Antibody variants against a bacterial DUF4258 domain-containing protein

The starting design was an antibody Fv modelled against the N-terminal segment and a nearby helix of a bacterial DUF4258 domain-containing protein. All structures and binding effects described here were computed, not measured.

Target sequence: MVLRDQLDIRVHAAQRMLERNISVDDVLVVLNTGATIEEYPDDTPYPSRLTLGWVAERPVHVVWATAVTGRIVVITVYEPDSEEWDNTFRRRRT

Starting design: VH: QVQLQESGPGLVKPSQTLSLTCSFSGFSLSTSGIGVGWIRQPSGKGLEWLAHIEYDDLKSYNPSLKSRLTISKDTSKNQVSLKITSVTAADTAVYFCARIADKELAFASWGQGTLVTVSS VL: DIQMTQSTSSLSASVGDRVTITCRASQSISKFLNWYQQKPGKAVKLLIYWASNLRSGVPSRFSGSGSGTDYTLTISSLQQEDFATYFCQQAYSSPLTFGQGTKLEIK

Predicted starting complex, target first:
Amino acid sequence: MVLRDQLDIRVHAAQRMLERNISVDDVLVVLNTGATIEEYPDDTPYPSRLTLGWVAERPVHVVWATAVTGRIVVITVYEPDSEEWDNTFRRRRT
Amino acid sequence: QVQLQESGPGLVKPSQTLSLTCSFSGFSLSTSGIGVGWIRQPSGKGLEWLAHIEYDDLKSYNPSLKSRLTISKDTSKNQVSLKITSVTAADTAVYFCARIADKELAFASWGQGTLVTVSS
Amino acid sequence: DIQMTQSTSSLSASVGDRVTITCRASQSISKFLNWYQQKPGKAVKLLIYWASNLRSGVPSRFSGSGSGTDYTLTISSLQQEDFATYFCQQAYSSPLTFGQGTKLEIK
Repeated sequence: MVLRDQLDIRVHAAQRMLERNISVDDVLVVLNTGATIEEYPDDTPYPSRLTLGWVAERPVHVVWATAVTGRIVVITVYEPDSEEWDNTFRRRRT
Repeated sequence: QVQLQESGPGLVKPSQTLSLTCSFSGFSLSTSGIGVGWIRQPSGKGLEWLAHIEYDDLKSYNPSLKSRLTISKDTSKNQVSLKITSVTAADTAVYFCARIADKELAFASWGQGTLVTVSS
Repeated sequence: DIQMTQSTSSLSASVGDRVTITCRASQSISKFLNWYQQKPGKAVKLLIYWASNLRSGVPSRFSGSGSGTDYTLTISSLQQEDFATYFCQQAYSSPLTFGQGTKLEIK
């Protein structure tokens, strides 16, 4: 369960969210109801995850990590490109 | 079938540490997106969230009680424990444990509760 | 802390009535709102999650609605087994908080 007060949104992620009209509350929904589809254990400073969720009918990918403090760092937010991802947005093409 | 059961001492003297155990079946804390939380209810009063612990050992505590609370899990035994230090009469309540599931964003399944009375 | 207020502490209704229970948050909680049913001697039961999603196994006479700060639980045709205390709860930010409850009494 990810709560609003646990979120740290990096400036780059916030800029992508503004460009795509994705709110912090939308990201909170994705993090709580979405599916983790990839893990990046070698990411620094913390291992990160890719979570797929939906803002209305729009697929949204959130890359995020848990800091040692227990805070949730939102690293990037984007809409998956259909040229790069399959029709479920869970798997990369080729 | 999801089941949770609380166990505790029934009676605790003031200033002592209250220890509670939640034993559960029908799910595992090794499963991604699963957690267990503790909620209490003093007689005739509302529900108060105390703490929860998730599959990845992320712990969350009610800030008003955080200095007195310790939550832990034993995934292999399907158990979650809560300790409350320095108890007073205000800690007299029915204590519930409940399963958290990310898809529901809620305390999805509850135990029946265990009464703990703090009295001299 | 986000305060959850259920303005009605007790409500009397007859079997077959349409009943609405309200819950107000002290700030927007963006539909991170759950409804629970508590009966004496029984485990608390989740009815509605994320403001309007009916939990599997809960009768279809229960529904939830609302956004922002104002939320409602509706029972479309009250049954005898529905007498209970109903709590709302926000899952938006820590600490997780509950409304004080609305006791539904069946005449």

Numbering is sequential along each chain. H: and L: mark the heavy and light chains, and unprefixed residues belong to the target.

H:Glu54 and H:Asp102 hydrogen-bonded to the backbone of Met1, while CDR-L3 ran alongside Leu3, Arg4 and Asp5. On the helix, L:Ser30 and L:Tyr92 hydrogen-bonded to Asp25, L:Phe32 covered Leu28 and Val29, L:Trp50 met Val29, and H:Leu105 rested against Asn32. This design was the first lead.

1. H:Ser60 to Tyr was expected to hurt binding. The CDR-H2 serine had only grazed Gln6, and the variant could not be placed reliably on the target. There may have been too little room for a ring.

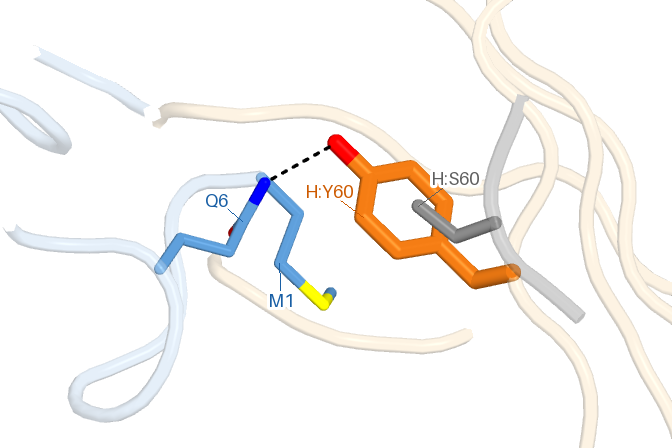
H:Ser60 to Tyr near Met1 and Gln6, with the old side chain gray, the new one orange and target residues blue. In every panel, a dashed line is a polar contact in that particular model; the discussion ignores those that don't recur across predictions.

2. L:Tyr92 to Trp was also expected to hurt. This CDR-L3 tyrosine had paired backbones with Arg4, lain against Arg4, Asp25 and Leu28, and hydrogen-bonded to Asp25. The new pose was uncertain, but a larger ring lacking the hydroxyl plausibly fitted less well.

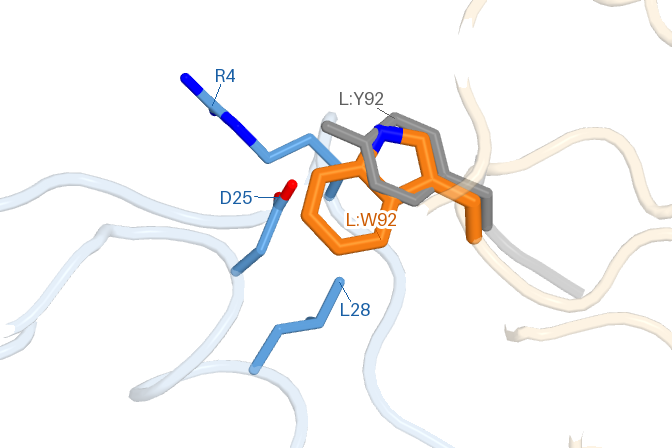
L:Tyr92 to Trp, overlaid on the earlier pose, with Arg4, Asp25 and Leu28.

3. Together, H:Tyr55 to Phe, L:Ser93 to Pro and L:Leu96 to Tyr were expected to hurt badly. H:Tyr55 had made no steady contact, whereas L:Ser93 had touched Asp5 and L:Leu96 had met Leu3. No dependable pose emerged. CDR-L3 may have been distorted or crowded, though no single mutation could be blamed.

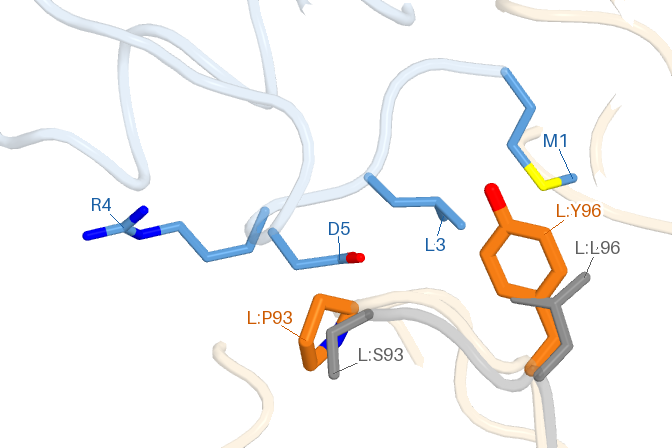
L:Ser93 to Pro and L:Leu96 to Tyr, overlaid near Leu3, Arg4 and Asp5.

4. Combining H:Ser60 to His, L:Phe32 to Pro and L:Tyr92 to Gln was expected to hurt greatly. Besides altering a marginal contact with Gln6, it removed both rings lying against Leu28. That probably cost hydrophobic packing, although the new contacts were unresolved.

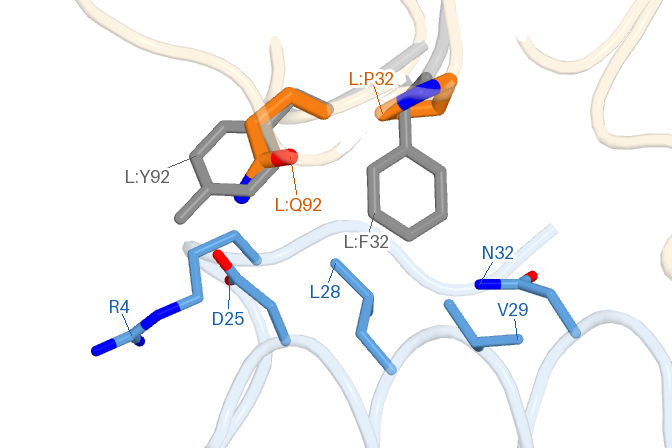
L:Tyr92 to Gln and L:Phe32 to Pro, overlaid near Arg4, Asp25, Leu28 and Val29.

5. H:Asp102 to Tyr, in CDR-H3, was expected to hurt. The aspartate had hydrogen-bonded to the Met1 backbone, and the variant had no trustworthy pose. A small acid may suit the target's amino terminus better than a bulky neutral ring.

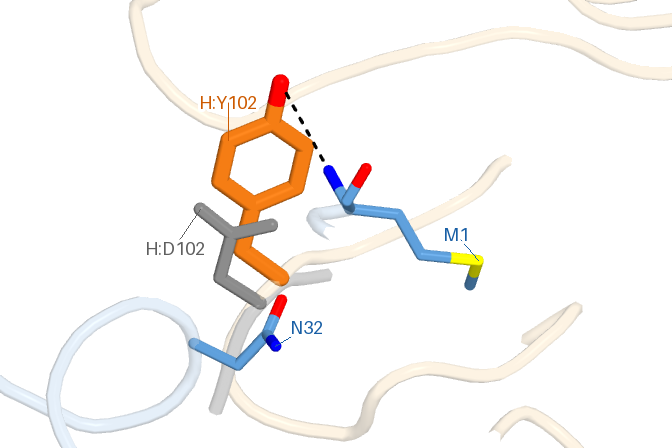
H:Asp102 to Tyr beside Met1 and Asn32.

6. L:Tyr92 to Glu was expected to hurt severely. The model left the pose unsettled, but glutamate would give up the ring's packing against Arg4 and Leu28 and could bring a repelling charge toward Asp25.

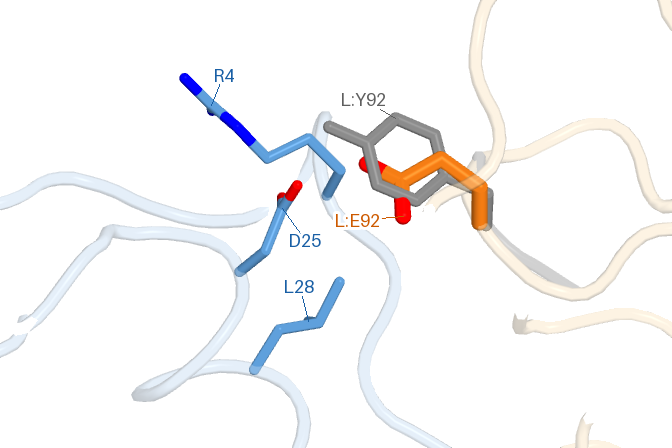
L:Tyr92 to Glu, overlaid near Arg4, Asp25 and Leu28.

7. H:Ser60 to Tyr, H:Leu105 to Gln and L:Phe32 to Tyr were jointly expected to hurt a great deal. The original residues had met Gln6, Asn32 and the Leu28/Val29 patch respectively, and their replacements could not be positioned with confidence. The loss exceeded that of variant 1, suggesting a further cost from one or both of the more polar groups facing the helix.

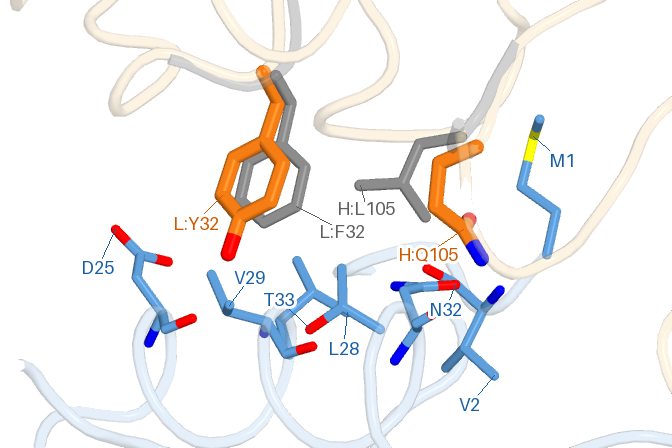
L:Phe32 to Tyr and H:Leu105 to Gln, overlaid near Leu28, Val29 and Asn32.

8. On its own, L:Phe32 to Leu was expected to hurt badly. The CDR-L1 ring had spanned Leu28 and Val29, and without it no reliable pose was found. Since leucine is also hydrophobic, the ring's breadth and flatness probably mattered.

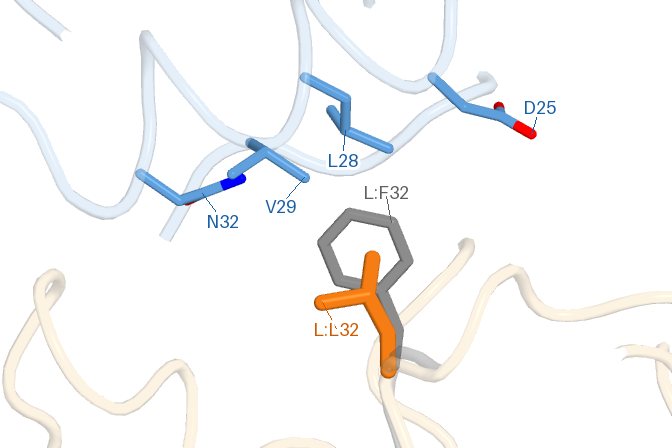
L:Phe32 to Leu, overlaid near Asp25, Leu28, Val29 and Asn32.

9. The set of H:Glu54 to Trp, H:Leu105 to Tyr and L:Ser94 to Met was expected to hurt greatly. Larger side chains replaced residues contacting Met1, Asn32 and Asp5 respectively. Crowding was plausible, but the uncertain pose did not show where.

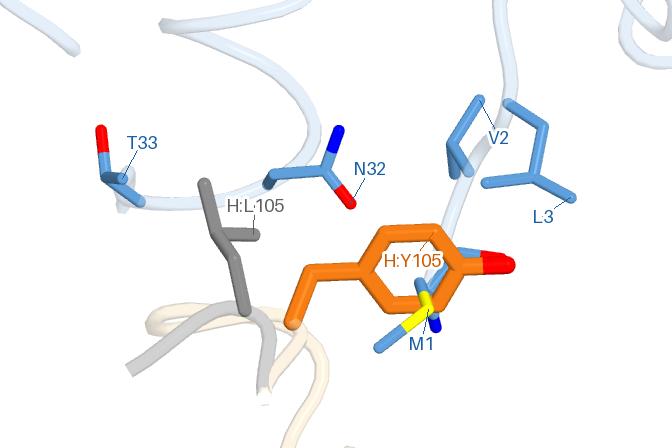
H:Leu105 to Tyr, overlaid near Met1, Val2, Leu3 and Asn32.

10. H:Leu58 to Tyr, H:Leu105 to Tyr and L:Leu96 to Trp were likewise expected to hurt severely. H:Leu58 had brushed Gln6 and Gly70, while the other two leucines had rested on Asn32 and Leu3. The rings may have been too large, though there was no credible pose to confirm it.

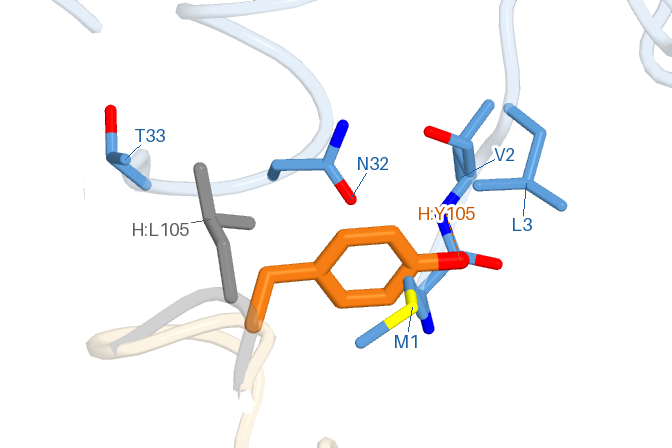
H:Leu105 to Tyr, overlaid near Met1, Leu3, Asn32 and Thr33.

11. H:Leu58 to Arg was expected to help greatly, and this variant became the current lead. Where leucine had scarcely reached Gln6 and Gly70, arginine hydrogen-bonded to Gln6 and the backbones of Met1 and Gly70, and lay against Thr66 and Ile72. L:Ser93 also gained a hydrogen bond to Asp5. Arginine's length and donor-rich tip apparently let CDR-H2 engage polar groups that leucine could not.

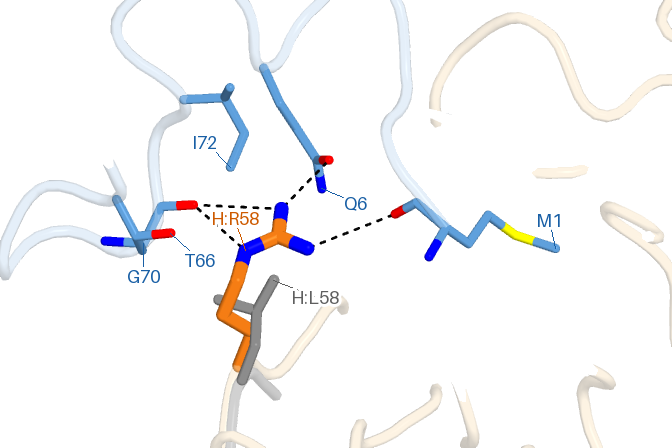
H:Leu58 to Arg among Met1, Gln6, Thr66, Gly70 and Ile72.

12. Added to the current lead, H:Lys103 to Asp, L:Ser93 to Val and L:Ser94 to Thr were expected to hurt badly. The lysine had leaned on Thr33, and both serines had hydrogen-bonded to Asp5, L:Ser94 through its backbone. The variant's placement was unclear. The shorter, oppositely charged side chain or the added branching in CDR-L3 could have been responsible.

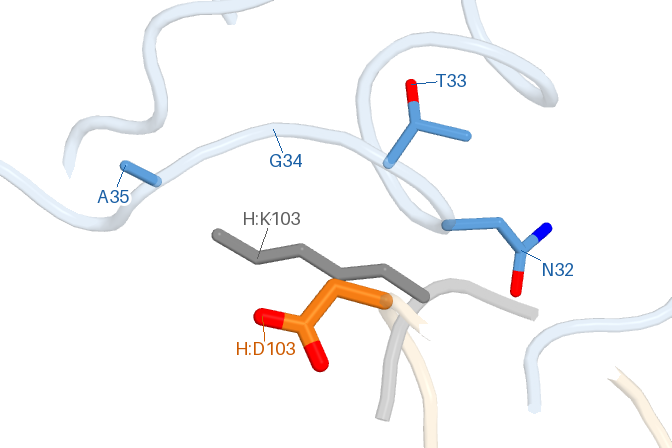
H:Lys103 to Asp, overlaid near Asn32, Thr33, Gly34 and Ala35.

13. H:Glu54 to Phe was expected to hurt. The ring still touched Met1 but could not keep glutamate's hydrogen bond to its backbone, and H:Arg58 lost its bond to Gly70. New packing between L:Phe32 and Asn32 seemingly did not make up for these polar contacts.

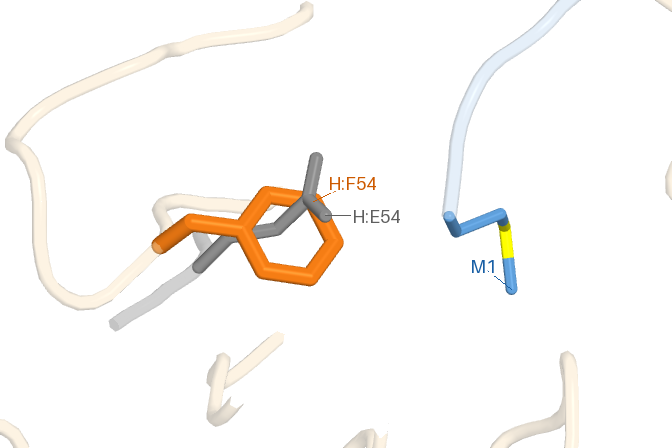
H:Glu54 to Phe beside Met1.

14. In combination, H:Leu105 to Arg, L:Tyr92 to Arg and L:Ser94 to Leu were expected to hurt greatly. They replaced residues contacting Asn32, the Arg4/Asp25/Leu28 cluster and Asp5, and left no dependable pose. The result matched the other replacements of L:Tyr92 without isolating its share.

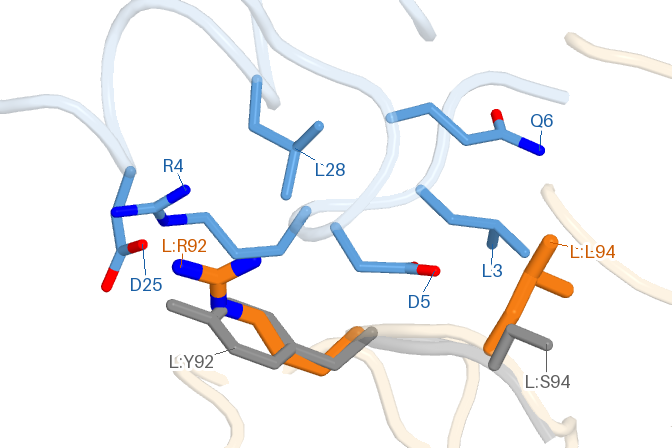
L:Tyr92 to Arg and L:Ser94 to Leu, overlaid near Arg4, Asp5, Asp25 and Leu28.

15. Together, H:Ser32 to Glu, H:Leu105 to Ile and L:Ala91 to Val were expected to help, and all three joined H:Arg58 in the current lead. The CDR-H1 serine had lacked a steady contact, whereas glutamate formed a salt bridge with Arg49 and a hydrogen bond to Thr36. H:Ile105 kept the Asn32 contact and added Met1, while L:Val91, like alanine, only skimmed Leu3. The charge pair and extra packing were plausible contributors, but neither was tested alone.

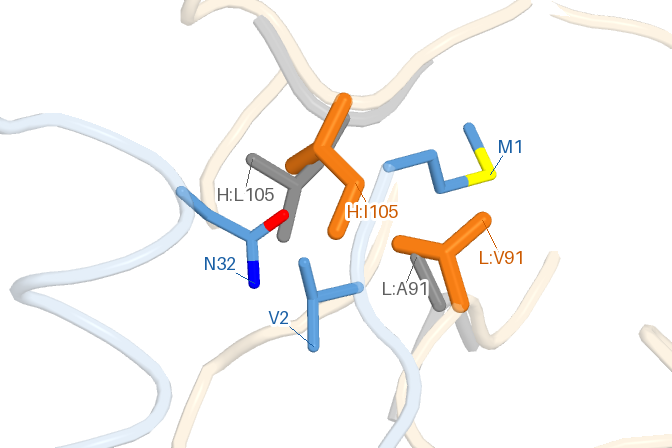
H:Leu105 to Ile and L:Ala91 to Val near Met1, Val2 and Asn32.

16. H:Ala106 to Gly was expected to make little difference and was not kept. Both residues just grazed Met1. H:His52 gained packing with Met1 and L:Phe32 with Asn32, while H:Glu54 lost its packing with Met1 and L:Trp50 with Thr33. H:Glu32 also came near the like-charged Glu39. These shifts may have cancelled out.

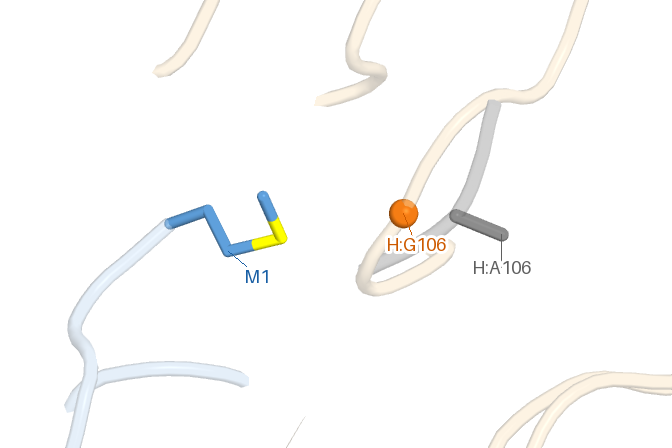
H:Ala106 to Gly beside Met1.

17. H:Lys103 to His, L:Phe32 to Leu and L:Trp50 to Thr were jointly expected to hurt. H:His103 lost Thr33, L:Leu32 held Leu28 but not Val29, and L:Thr50 lost both Val29 and Thr33. Elsewhere, H:Glu54 stopped packing against Met1, L:Ser93 lost its bond to Asp5, and H:Glu32 approached Glu39. Reduced coverage of the helix was a likely cause.

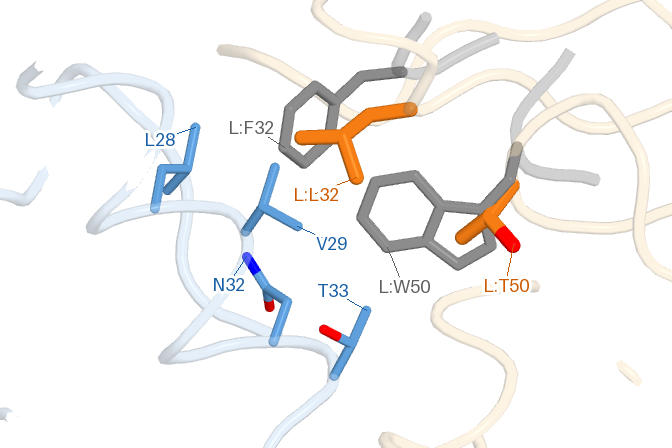
L:Phe32 to Leu and L:Trp50 to Thr near Leu28, Val29, Asn32 and Thr33.

The best design overall was variant 15, carrying H:Ser32 to Glu, H:Leu58 to Arg, H:Leu105 to Ile and L:Ala91 to Val. Its interface was modelled with confidence, and it was predicted to bind far better than the start.

Final design: VH: QVQLQESGPGLVKPSQTLSLTCSFSGFSLSTEGIGVGWIRQPSGKGLEWLAHIEYDDRKSYNPSLKSRLTISKDTSKNQVSLKITSVTAADTAVYFCARIADKEIAFASWGQGTLVTVSS VL: DIQMTQSTSSLSASVGDRVTITCRASQSISKFLNWYQQKPGKAVKLLIYWASNLRSGVPSRFSGSGSGTDYTLTISSLQQEDFATYFCQQVYSSPLTFGQGTKLEIK

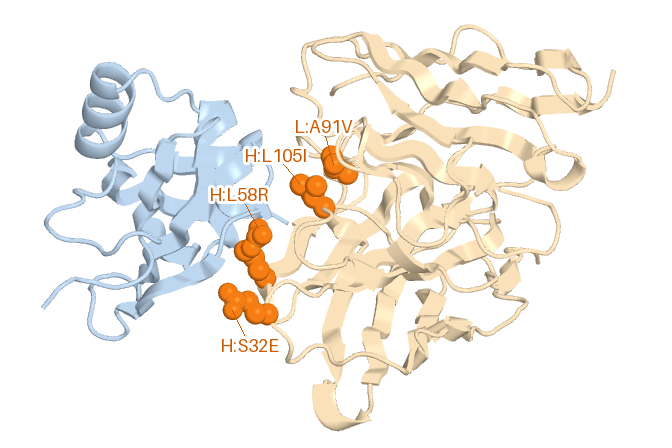
The final complex, with the target pale blue, the binder pale orange and side chains that differ from the start as orange spheres.

The predictions favored a binder that held both the target's N-terminal segment and its helix. Around Met1 and Gln6, they favored hydrogen-bonding side chains: the long, basic H:Arg58, the only gain traced to a single mutation, and the acidic H:Glu54 and H:Asp102. Aliphatic H:Ile105 and L:Leu96 covered Met1, Asn32 and Leu3, while the small L:Ser93 and L:Ser94 bonded to Asp5. Along the helix, the preference was for aromatic rings, most clearly L:Tyr92 with its hydroxyl near Asp25 and L:Phe32 over Leu28 and Val29, supported by L:Trp50 and H:Lys103 at Thr33. An acid facing Arg49, H:Glu32, was part of a favorable combination.

The predictions argued against replacing L:Tyr92, shrinking L:Phe32, or putting aromatic rings in place of H:Glu54, H:Ser60 or H:Asp102. Larger or polar side chains at the H:Ile105 position also fared poorly, though they were tried only alongside other mutations.